The target is an RNA polymerase sigma-70 factor of the ECF subfamily, from Catenuloplanes. Its binding site is a mostly helical surface in the C-terminal part of the chain.

Target sequence: MRAGISDGLEDLYREHGAVLLATLTRVTGGDAHLAADVLQETAIRAWQHPEARNECGTWNRAWLITVARRIAIDHLRSARARTIAVADEHLEGRIARAEDEAPRMIDRLEVRAALASLSDSYRKIIVSTYFEGRTVAELAGALGIPEGTVKSRTFYALKSLRAALIRRGYLDG

The starting design is a 64-residue minibinder: MSKREALAVYLFFSDSEIEEFAKERGIDAESLRKLGQRLLTRFLKQIDRDLKKMEEEGEEEEEE

Computed backbone of the complex, before any changes:
Amino acid sequence: MRAGISDGLEDLYREHGAVLLATLTRVTGGDAHLAADVLQETAIRAWQHPEARNECGTWNRAWLITVARRIAIDHLRSARARTIAVADEHLEGRIARAEDEAPRMIDRLEVRAALASLSDSYRKIIVSTYFEGRTVAELAGALGIPEGTVKSRTFYALKSLRAALIRRGYLDG
Amino acid sequence: MSKREALAVYLFFSDSEIEEFAKERGIDAESLRKLGQRLLTRFLKQIDRDLKKMEEEGEEEEEE
């Protein structure tokens, strides 16, 4: 059964509204009115855009953040063009900050937080494998466990990290 | 400096720590940040690839 418009938008605001608003408030330099306007525009576009939804029908947070940031940048650039007398280093900093984040949708602080949210066991195996370059055999020896256990633990650790990154809006960008 | 070291510095150091690290080693901090950004992107893509490969291997075993 298809969700109605009010049900779908209610889910968007409930599940993603706070993170979108916090992101937009940061991007706009604390302009809560603009942040709220951009959130509303984002929601409207999301309703009409298939990529706004995952295959399971839930809202795609990475898409929402990407579109929201692009709309915010457009608003800031338009404000700069219309109100040159107000243009200053503060506005220029907000535009530069938004542009740096928008092209890649990767915030190293969010990736760091996602890693920190994992169990110690999962975080250690990811760090050892991807940041220290240890092989399965080396890690199995160091931990005193079979290589098969290292492989299975790595699989679940990566699934956990991917899930954490998706909740934070990064692996769908 | 290795790619793994560059990624770890970029991901875990503050902006000021990156500046100090680069200065101590005589490298351009902006170049280090650009390299770190590319490596972080590759890291996230590698996670996807590794998961897909591991899922494919599990599916092949189930088909038997």
């Amino acid at each position: 059964m298809r969700a109605g418009i009010s049900d779908g938008l209610e889910d968007l605001y409930r599940e993603h509204g706070a993170v979108l608003l916090a992101t937009l408030t940061r991007v706009t330099g604390g302009d809560a009115h603009l942040a709220a306007d951009v959130l509303q525009e984002t929601a409207i576009r999301a309703w009409q855009h298939p990529e706004a939804r995952n295959e399971c029908g839930t809202w795609n947070r990475a898409w929402l953040i990407t579109v929201a940031r692009r709309i915010a940048i457009d608003h800031l650039r338009s404000a700069r063009a219309r109100t040159i007398a107000v243009a200053d280093e503060h506005l220029e900093g907000r535009i530069a900050r938004a542009e740096d984040e928008a092209p890649r949708m990767i915030d190293r602080l969010e990736v760091r937080a996602a890693l920190a949210s994992l169990s110690d066991s999962y975080r250690k195996i990811i760090v050892s494998t991807y940041f220290e370059g240890r092989t399965v055999a080396e890690l199995a020896g160091a931990l005193g466990i079979p290589e098969g256990t290292v492989k299975s633990r790595t699989f679940y650790a990566l699934k956990s990290l991917r899930a954490a990154l998706i909740r934070r809006g990064y692996l769908d960008g | 400096m290795s790619k793994r070291e560059a990624l770890a510095v970029y991901l875990f150091f503050s902006d000021s720590e990156i500046e100090e690290f680069a200065k101590e080693r005589g490298i351009d901090a902006e170049s280090l940040r650009k390299l770190g950004q590319r490596l972080l992107t590759r890291f996230l893509k590698q996670i996807d690839r590794d998961l897909k490969k591991m899922e494919e291997e599990g599916e092949e075993e189930e088909e038997e």

The site includes target residues I106, R108, V111 and R112, the aromatic pair Y130 and F131, and a helix carrying F155, L158, L161, R162 and L165, followed by a loop with Y170 and L171. The binder meets it mainly with helices 1 and 3. All structures and binding effects here are inferred by computation, not observed in experiments. Mutated residues always belong to the binder, and their contact partners to the target.

The first design is F12Y+D15A+Q37N. In helix 1, F12 rests against R112, L115 and F131. D15 in helix 2 forms a salt bridge with R108, and Q37 in helix 3 touches R104. Predicted affinity decreases, so the starting design stays. The binder shifts, Y12 keeps only R112, and A15 cannot form the salt bridge, while N37 still reaches R104. Either the lost hydrophobic contact or the lost charge pair could be responsible.

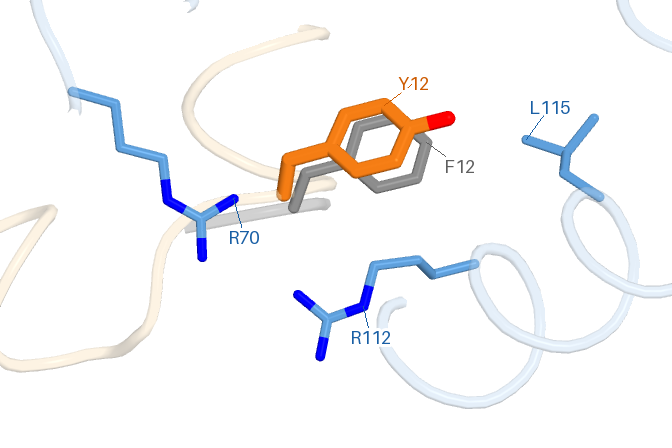
F12Y near target R70, R112 and L115, with the earlier binder overlaid on the new pose; the old side chain is gray, the new one orange and target residues blue. These views use one predicted model apiece and draw its polar contacts as dashes; the description keeps to bonds found in a majority of the models.

Next is L7F+L44Y+D50V. L7 in helix 1 touches F131, while in helix 3, L44 touches I106 and D50 hydrogen-bonds to Y130. This design scores far below the start and is dropped. It cannot be placed reliably on the target, so contacts offer no explanation, though the larger rings may crowd the interface and valine cannot supply the side-chain hydrogen bond.

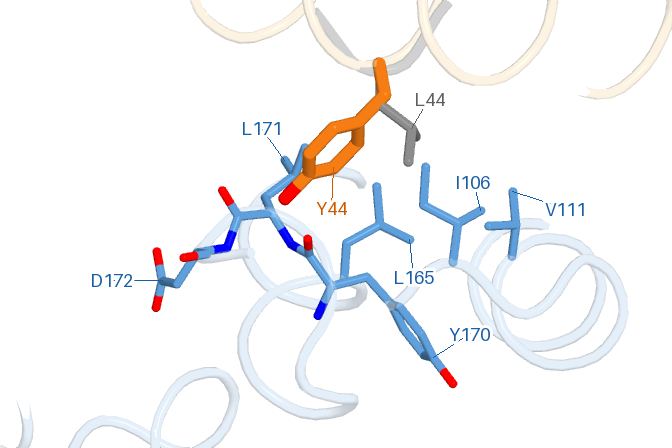
L44Y, overlaid on the earlier pose, near target I106, V111, L165, Y170 and L171.

L44V+E59F+E60D changes the leucine beside I106 and two glutamates in the binder's tail that have no lasting target contact. Predicted affinity increases, and this becomes the best design so far. V44 keeps I106 and adds L165 and L171, F59 lies against K151, S152 and F155, and D60 stays free. Binder Q37 also gains a hydrogen bond to the I106 backbone. A compact valine may fit the hydrophobic patch better, and the ring may anchor the tail, but their contributions cannot be separated.

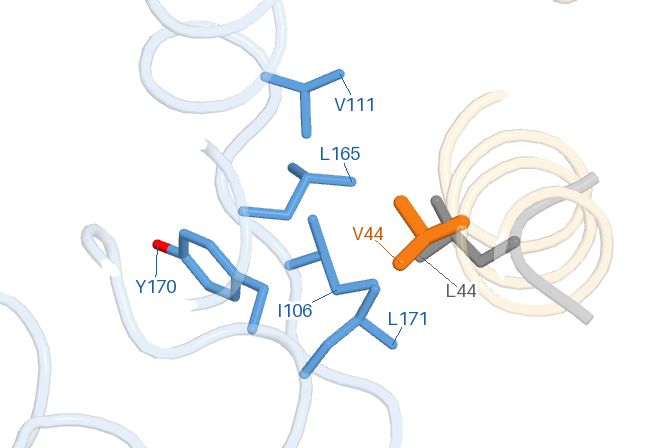
L44V among target I106, V111, L165, Y170 and L171.

In L40W+D50I+F59I, the residues replaced are L40, which sits in helix 3 against I106, R108 and V111, D50 at Y130, and F59 at K151, S152 and F155. The design is expected to be a much weaker binder and is set aside. The pose moves: W40 keeps V111 but turns toward F131, L165 and Y170, and binder Q37 loses its hydrogen bond. I50 only grazes the target, and I59 retains just F155. Tryptophan may be too bulky to leave helix 3 in place.

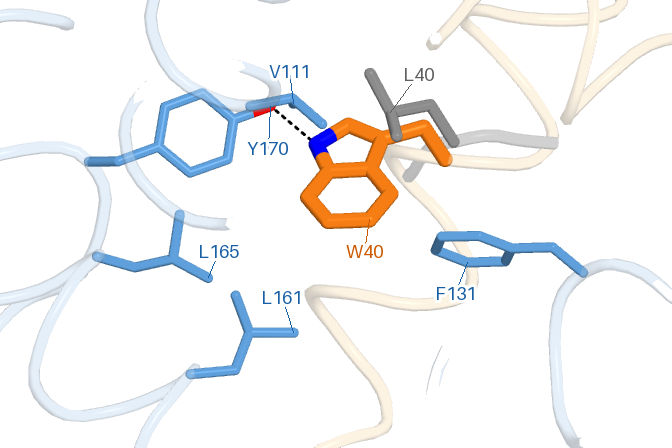
L40W with target V111, F131, L161, L165 and Y170, the earlier binder overlaid on the new pose.

L11D+E61I replaces a helix 1 leucine nestled among R108, V111, R112 and F131, along with a free tail glutamate. The pair is predicted to weaken binding greatly and is not kept. D11 touches only F131, and neighboring binder F12 loses L115, although I61 gains contact with Y156. The likely cost is putting a short, charged side chain in a largely nonpolar spot.

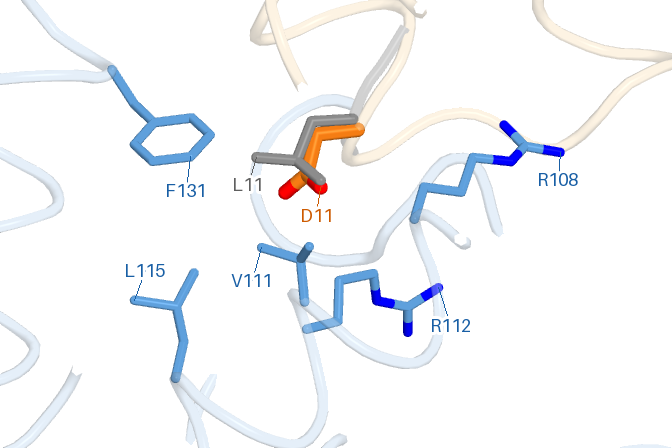
L11D with target R108, V111, R112, L115 and F131, the earlier binder overlaid on the new pose.

A8T+L11V+D28S changes that same leucine, plus A8, which skims F131, and D28, a loop residue with no steady partner. It scores above the best design so far, and all three mutations carry forward. V11 touches F131 and makes a backbone hydrogen bond to R112, while T8 and S28 remain peripheral. Valine keeps the position nonpolar, but the contacts do not clearly explain the gain: it touches less than leucine did, and binder R33 now lies near the like-charged R108.

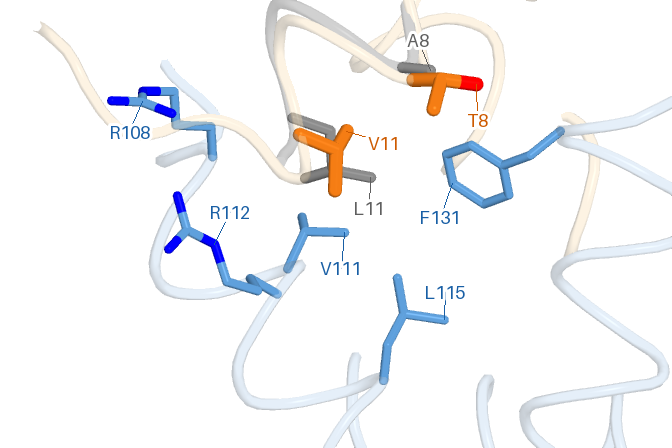
L11V and A8T with target R108, V111, R112, L115 and F131.

R4I+Q37V follows. R4 in helix 1 lies along F131, E132 and G133, and Q37 holds the I106 backbone. Predicted affinity decreases sharply, so neither mutation stays. I4 keeps F131 and E132, and V37 touches M105 instead of I106. Valine has no amide to offer the target backbone, a plausible cause, though the loss of the arginine may also matter.

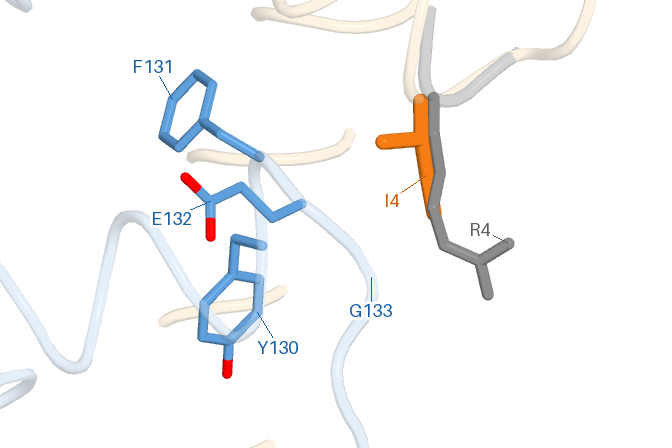
R4I beside target Y130, F131, E132 and G133, the earlier binder overlaid on the new pose.

L51V+E64Q alters a helix 3 leucine touching F155, L158, K159 and R162, and the free terminal glutamate. The change is expected to help, and this is now the best design so far. V51 gives up F155 but keeps the other partners, and Q64 makes no steady contact. The contacts show no obvious reason; a smaller side chain might simply sit more comfortably against the target helix.

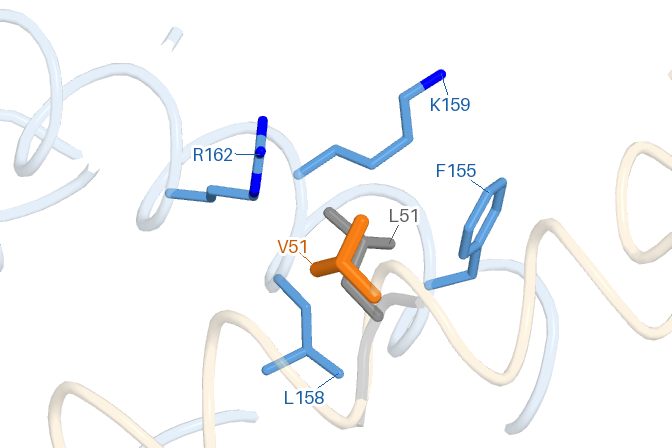
L51V against target F155, L158, K159 and R162.

F13K+I47Y changes F13, a loop residue whose backbone hydrogen-bonds to R108 and R112, and I47, which meets Y130, L161 and R162 from helix 3. The design scores far below the best design so far and is discarded. No dependable bound arrangement emerges. Tyrosine may be too large for the space at position 47, but there are no contacts to confirm this.

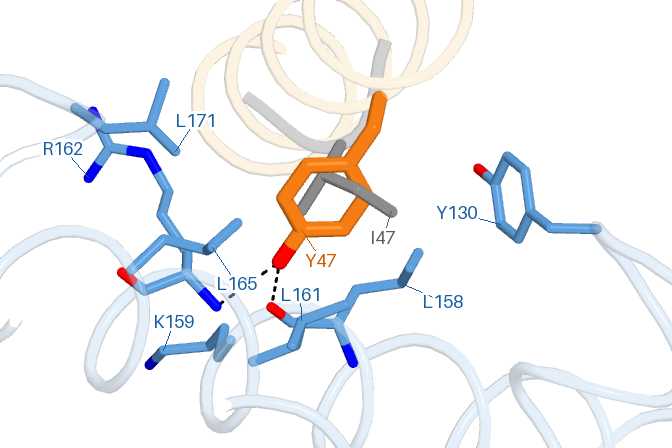
I47Y with target Y130, L158, L161, R162 and L165.

V11L+V51L+F59E restores three starting residues. V11 touches F131, V51 touches L158, K159 and R162, and F59 covers K151, S152 and F155. The combination is expected to hurt greatly and is not adopted. Both leucines recover their broader contacts, but E59 leaves the target, and binder F13 loses its hydrogen bond to R112. Losing the tail's aromatic anchor is a likely contributor, though it is not tested alone.

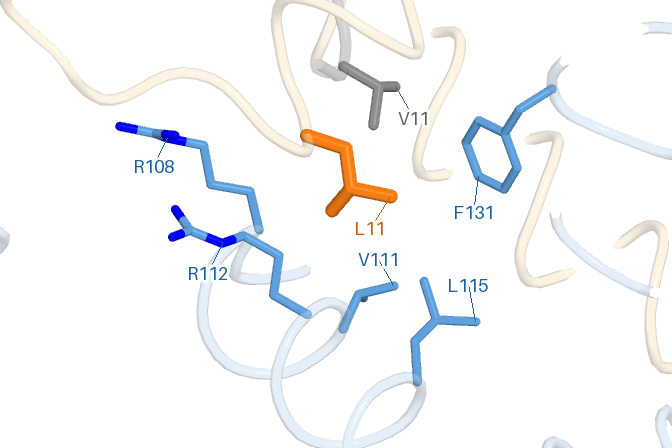
V11L among target R108, V111, R112, L115 and F131.

D15L+L40R acts around R108, which pairs with D15 and, together with I106 and V111, borders L40. A much weaker binder is expected, and the best design so far stands. L15 hardly reaches the target. R40 keeps V111 and forms a salt bridge with D107, but binder Q37 no longer holds the I106 backbone. The new charge pair apparently cannot make up for the old one and the leucine's packing.

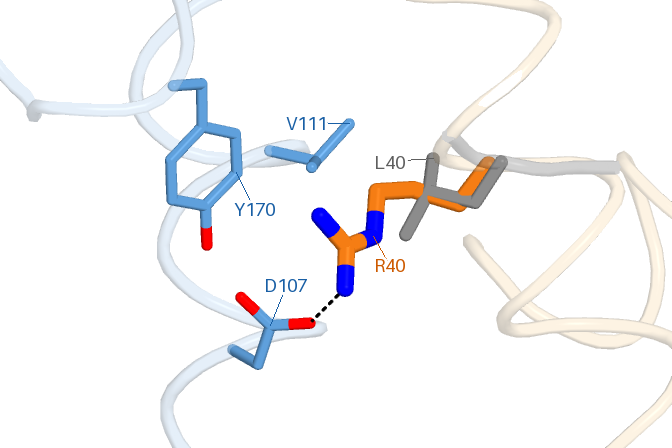
L40R with target D107, V111 and Y170, the earlier binder overlaid on the new pose.

With V11E+L40V+V51Y, the changes fall on V11 at F131, L40 at I106, R108 and V111, and V51 at L158, K159 and R162. Predicted affinity decreases steeply, and the design is dropped. E11 adds contact with V111 and R112, and Y51 reaches F155, while V40 loses R108 and the bond from binder Q37 again disappears. Burying a carboxylate and shortening residue 40 may cost more than the added contacts return.

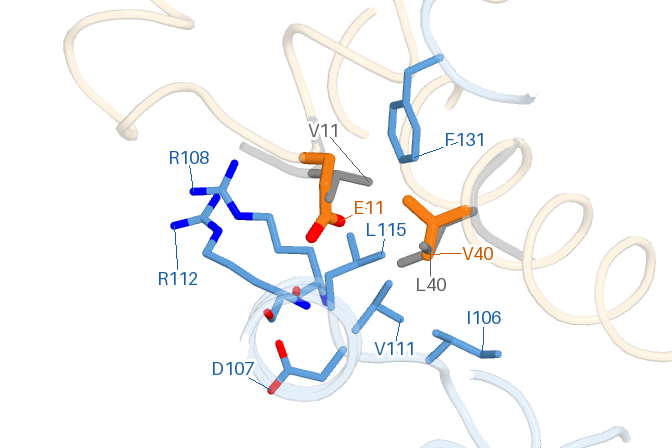
V11E and L40V with target I106, R108, V111, R112 and F131.

Y10W+I47W+E61H replaces Y10, which leans on R108 from helix 1, I47 at Y130, L161 and R162, and the free E61. It is predicted to weaken binding substantially and is not carried forward. W10 keeps the tyrosine's contacts, H61 stays free, and W47 trades R162 for L158. Elsewhere on the binder, T41 loses I106, F43 loses L161 and F59 loses K151. This suggests that a large ring at position 47 disturbs the seating of helix 3, which would also fit the design containing I47Y.

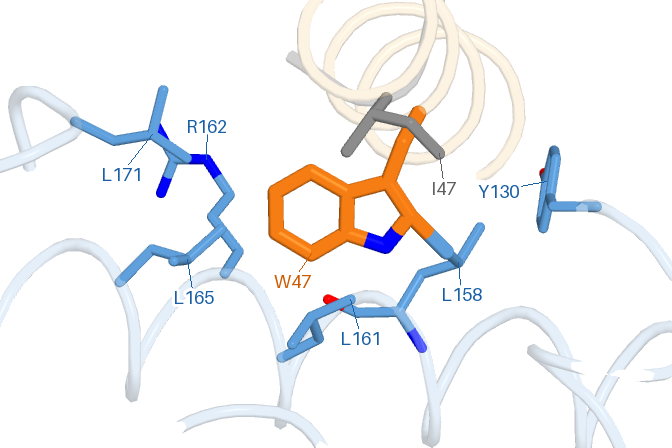
I47W among target Y130, L158, L161, R162 and L165.

In R4Q+F13L+F43L, the old R4 touches F131 and G133, the F13 backbone bonds to R108 and R112, and F43 in helix 3 contacts Y130, F131 and L161. The design scores below the best design so far, which is retained. Q4 only brushes the target, L13 keeps just the R108 bond, and L43 falls short of L161. Each smaller side chain may contribute to a looser fit.

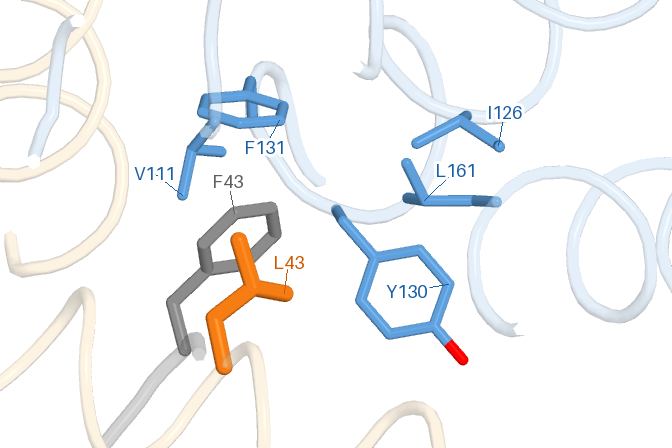
F43L with target V111, I126, Y130, F131 and L161.

L40F+D60L+Q64T changes the leucine at I106, R108 and V111, plus two tail residues: D60, which skirts F155 and Y156, and the free Q64. These mutations are expected to hurt considerably and are left behind. F40 keeps V111 but exchanges I106 and R108 for Y170, and binder Q37 and T41 both let go of I106. Neither new tail residue holds the target, so the ring at position 40 is the likelier cause.

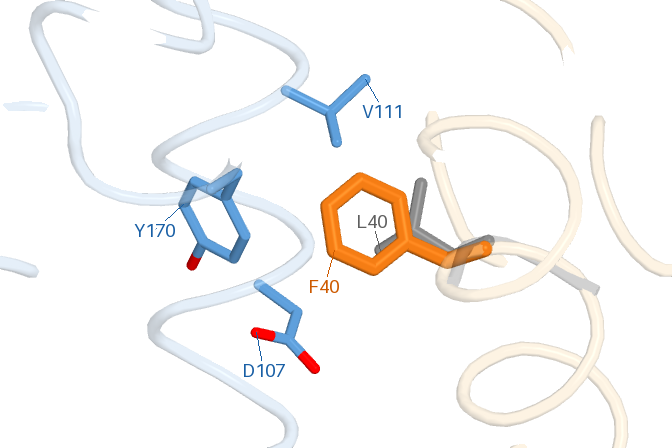
L40F with target D107, V111 and Y170, the earlier binder overlaid on the new pose.

R4Y+F12A+F43M changes residues that surround F131, with R4 also touching G133, F12 touching L115, and F43 touching Y130 and L161. Predicted affinity decreases, and the mutations are not kept. In a shifted pose, Y4 spreads from Y130 to G133, but A12 loses L115 and F131, and M43 misses L161. The wider contact at position 4 probably does not compensate for removing the two phenylalanines.

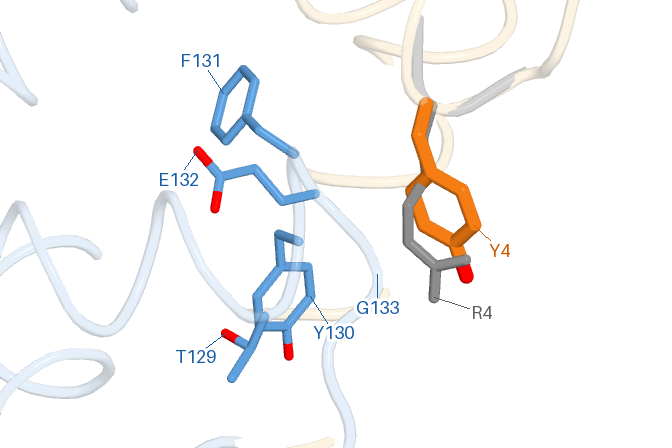
R4Y beside target Y130, F131, E132 and G133, the earlier binder overlaid on the new pose.

The best design overall is A8T+L11V+D28S+L44V+L51V+E59F+E60D+E64Q. It is expected to be a much stronger binder than the start, and its interface is modelled with confidence.

Final sequence: MSKREALTVYVFFSDSEIEEFAKERGISAESLRKLGQRLLTRFVKQIDRDVKKMEEEGFDEEEQ

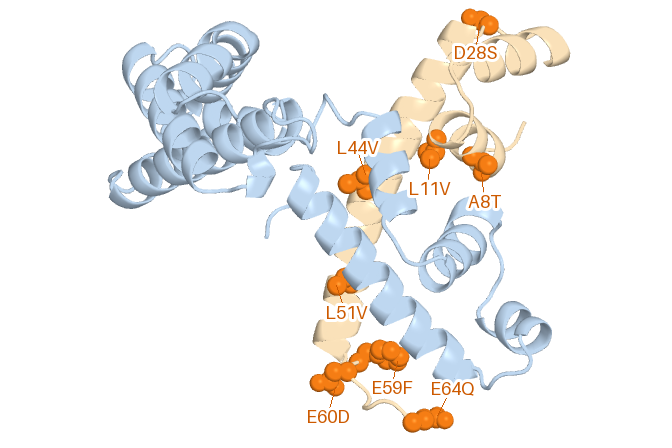
The whole final complex, with the target pale blue, the binder pale orange and side chains that differ from the start as orange spheres.

For this target, the predictions favor a hydrophobic face on binder helix 3 with closely matched side-chain sizes. That means leucine at 40 against I106, R108 and V111, phenylalanine at 43 against Y130, F131 and L161, isoleucine at 47 between Y130 and the L161 helix, and compact valines at 44 and 51. On helix 1, they favor R4, L7, a small nonpolar residue at 11 and F12, all gathered around target F131. In the tail, they favor an aromatic residue at 59 beside target F155. The polar links to preserve run from binder D15 to R108, Q37 to the I106 backbone, D48 to R162 and D50 to Y130, along with backbone hydrogen bonds from the end of helix 1 to R108 and R112.

Because the mutations come in groups, each preference is an inference. The most consistent concerns binder position 40, where every design with an aromatic, charged or shorter replacement scores far lower and loses the bond from Q37 to the target backbone. The predictions also argue against large rings at binder positions 44 and 47, acidic residues at 11, replacing the phenylalanines at 12, 43 and 59, and trading the polar side chains at 15, 37 and 50 for nonpolar ones.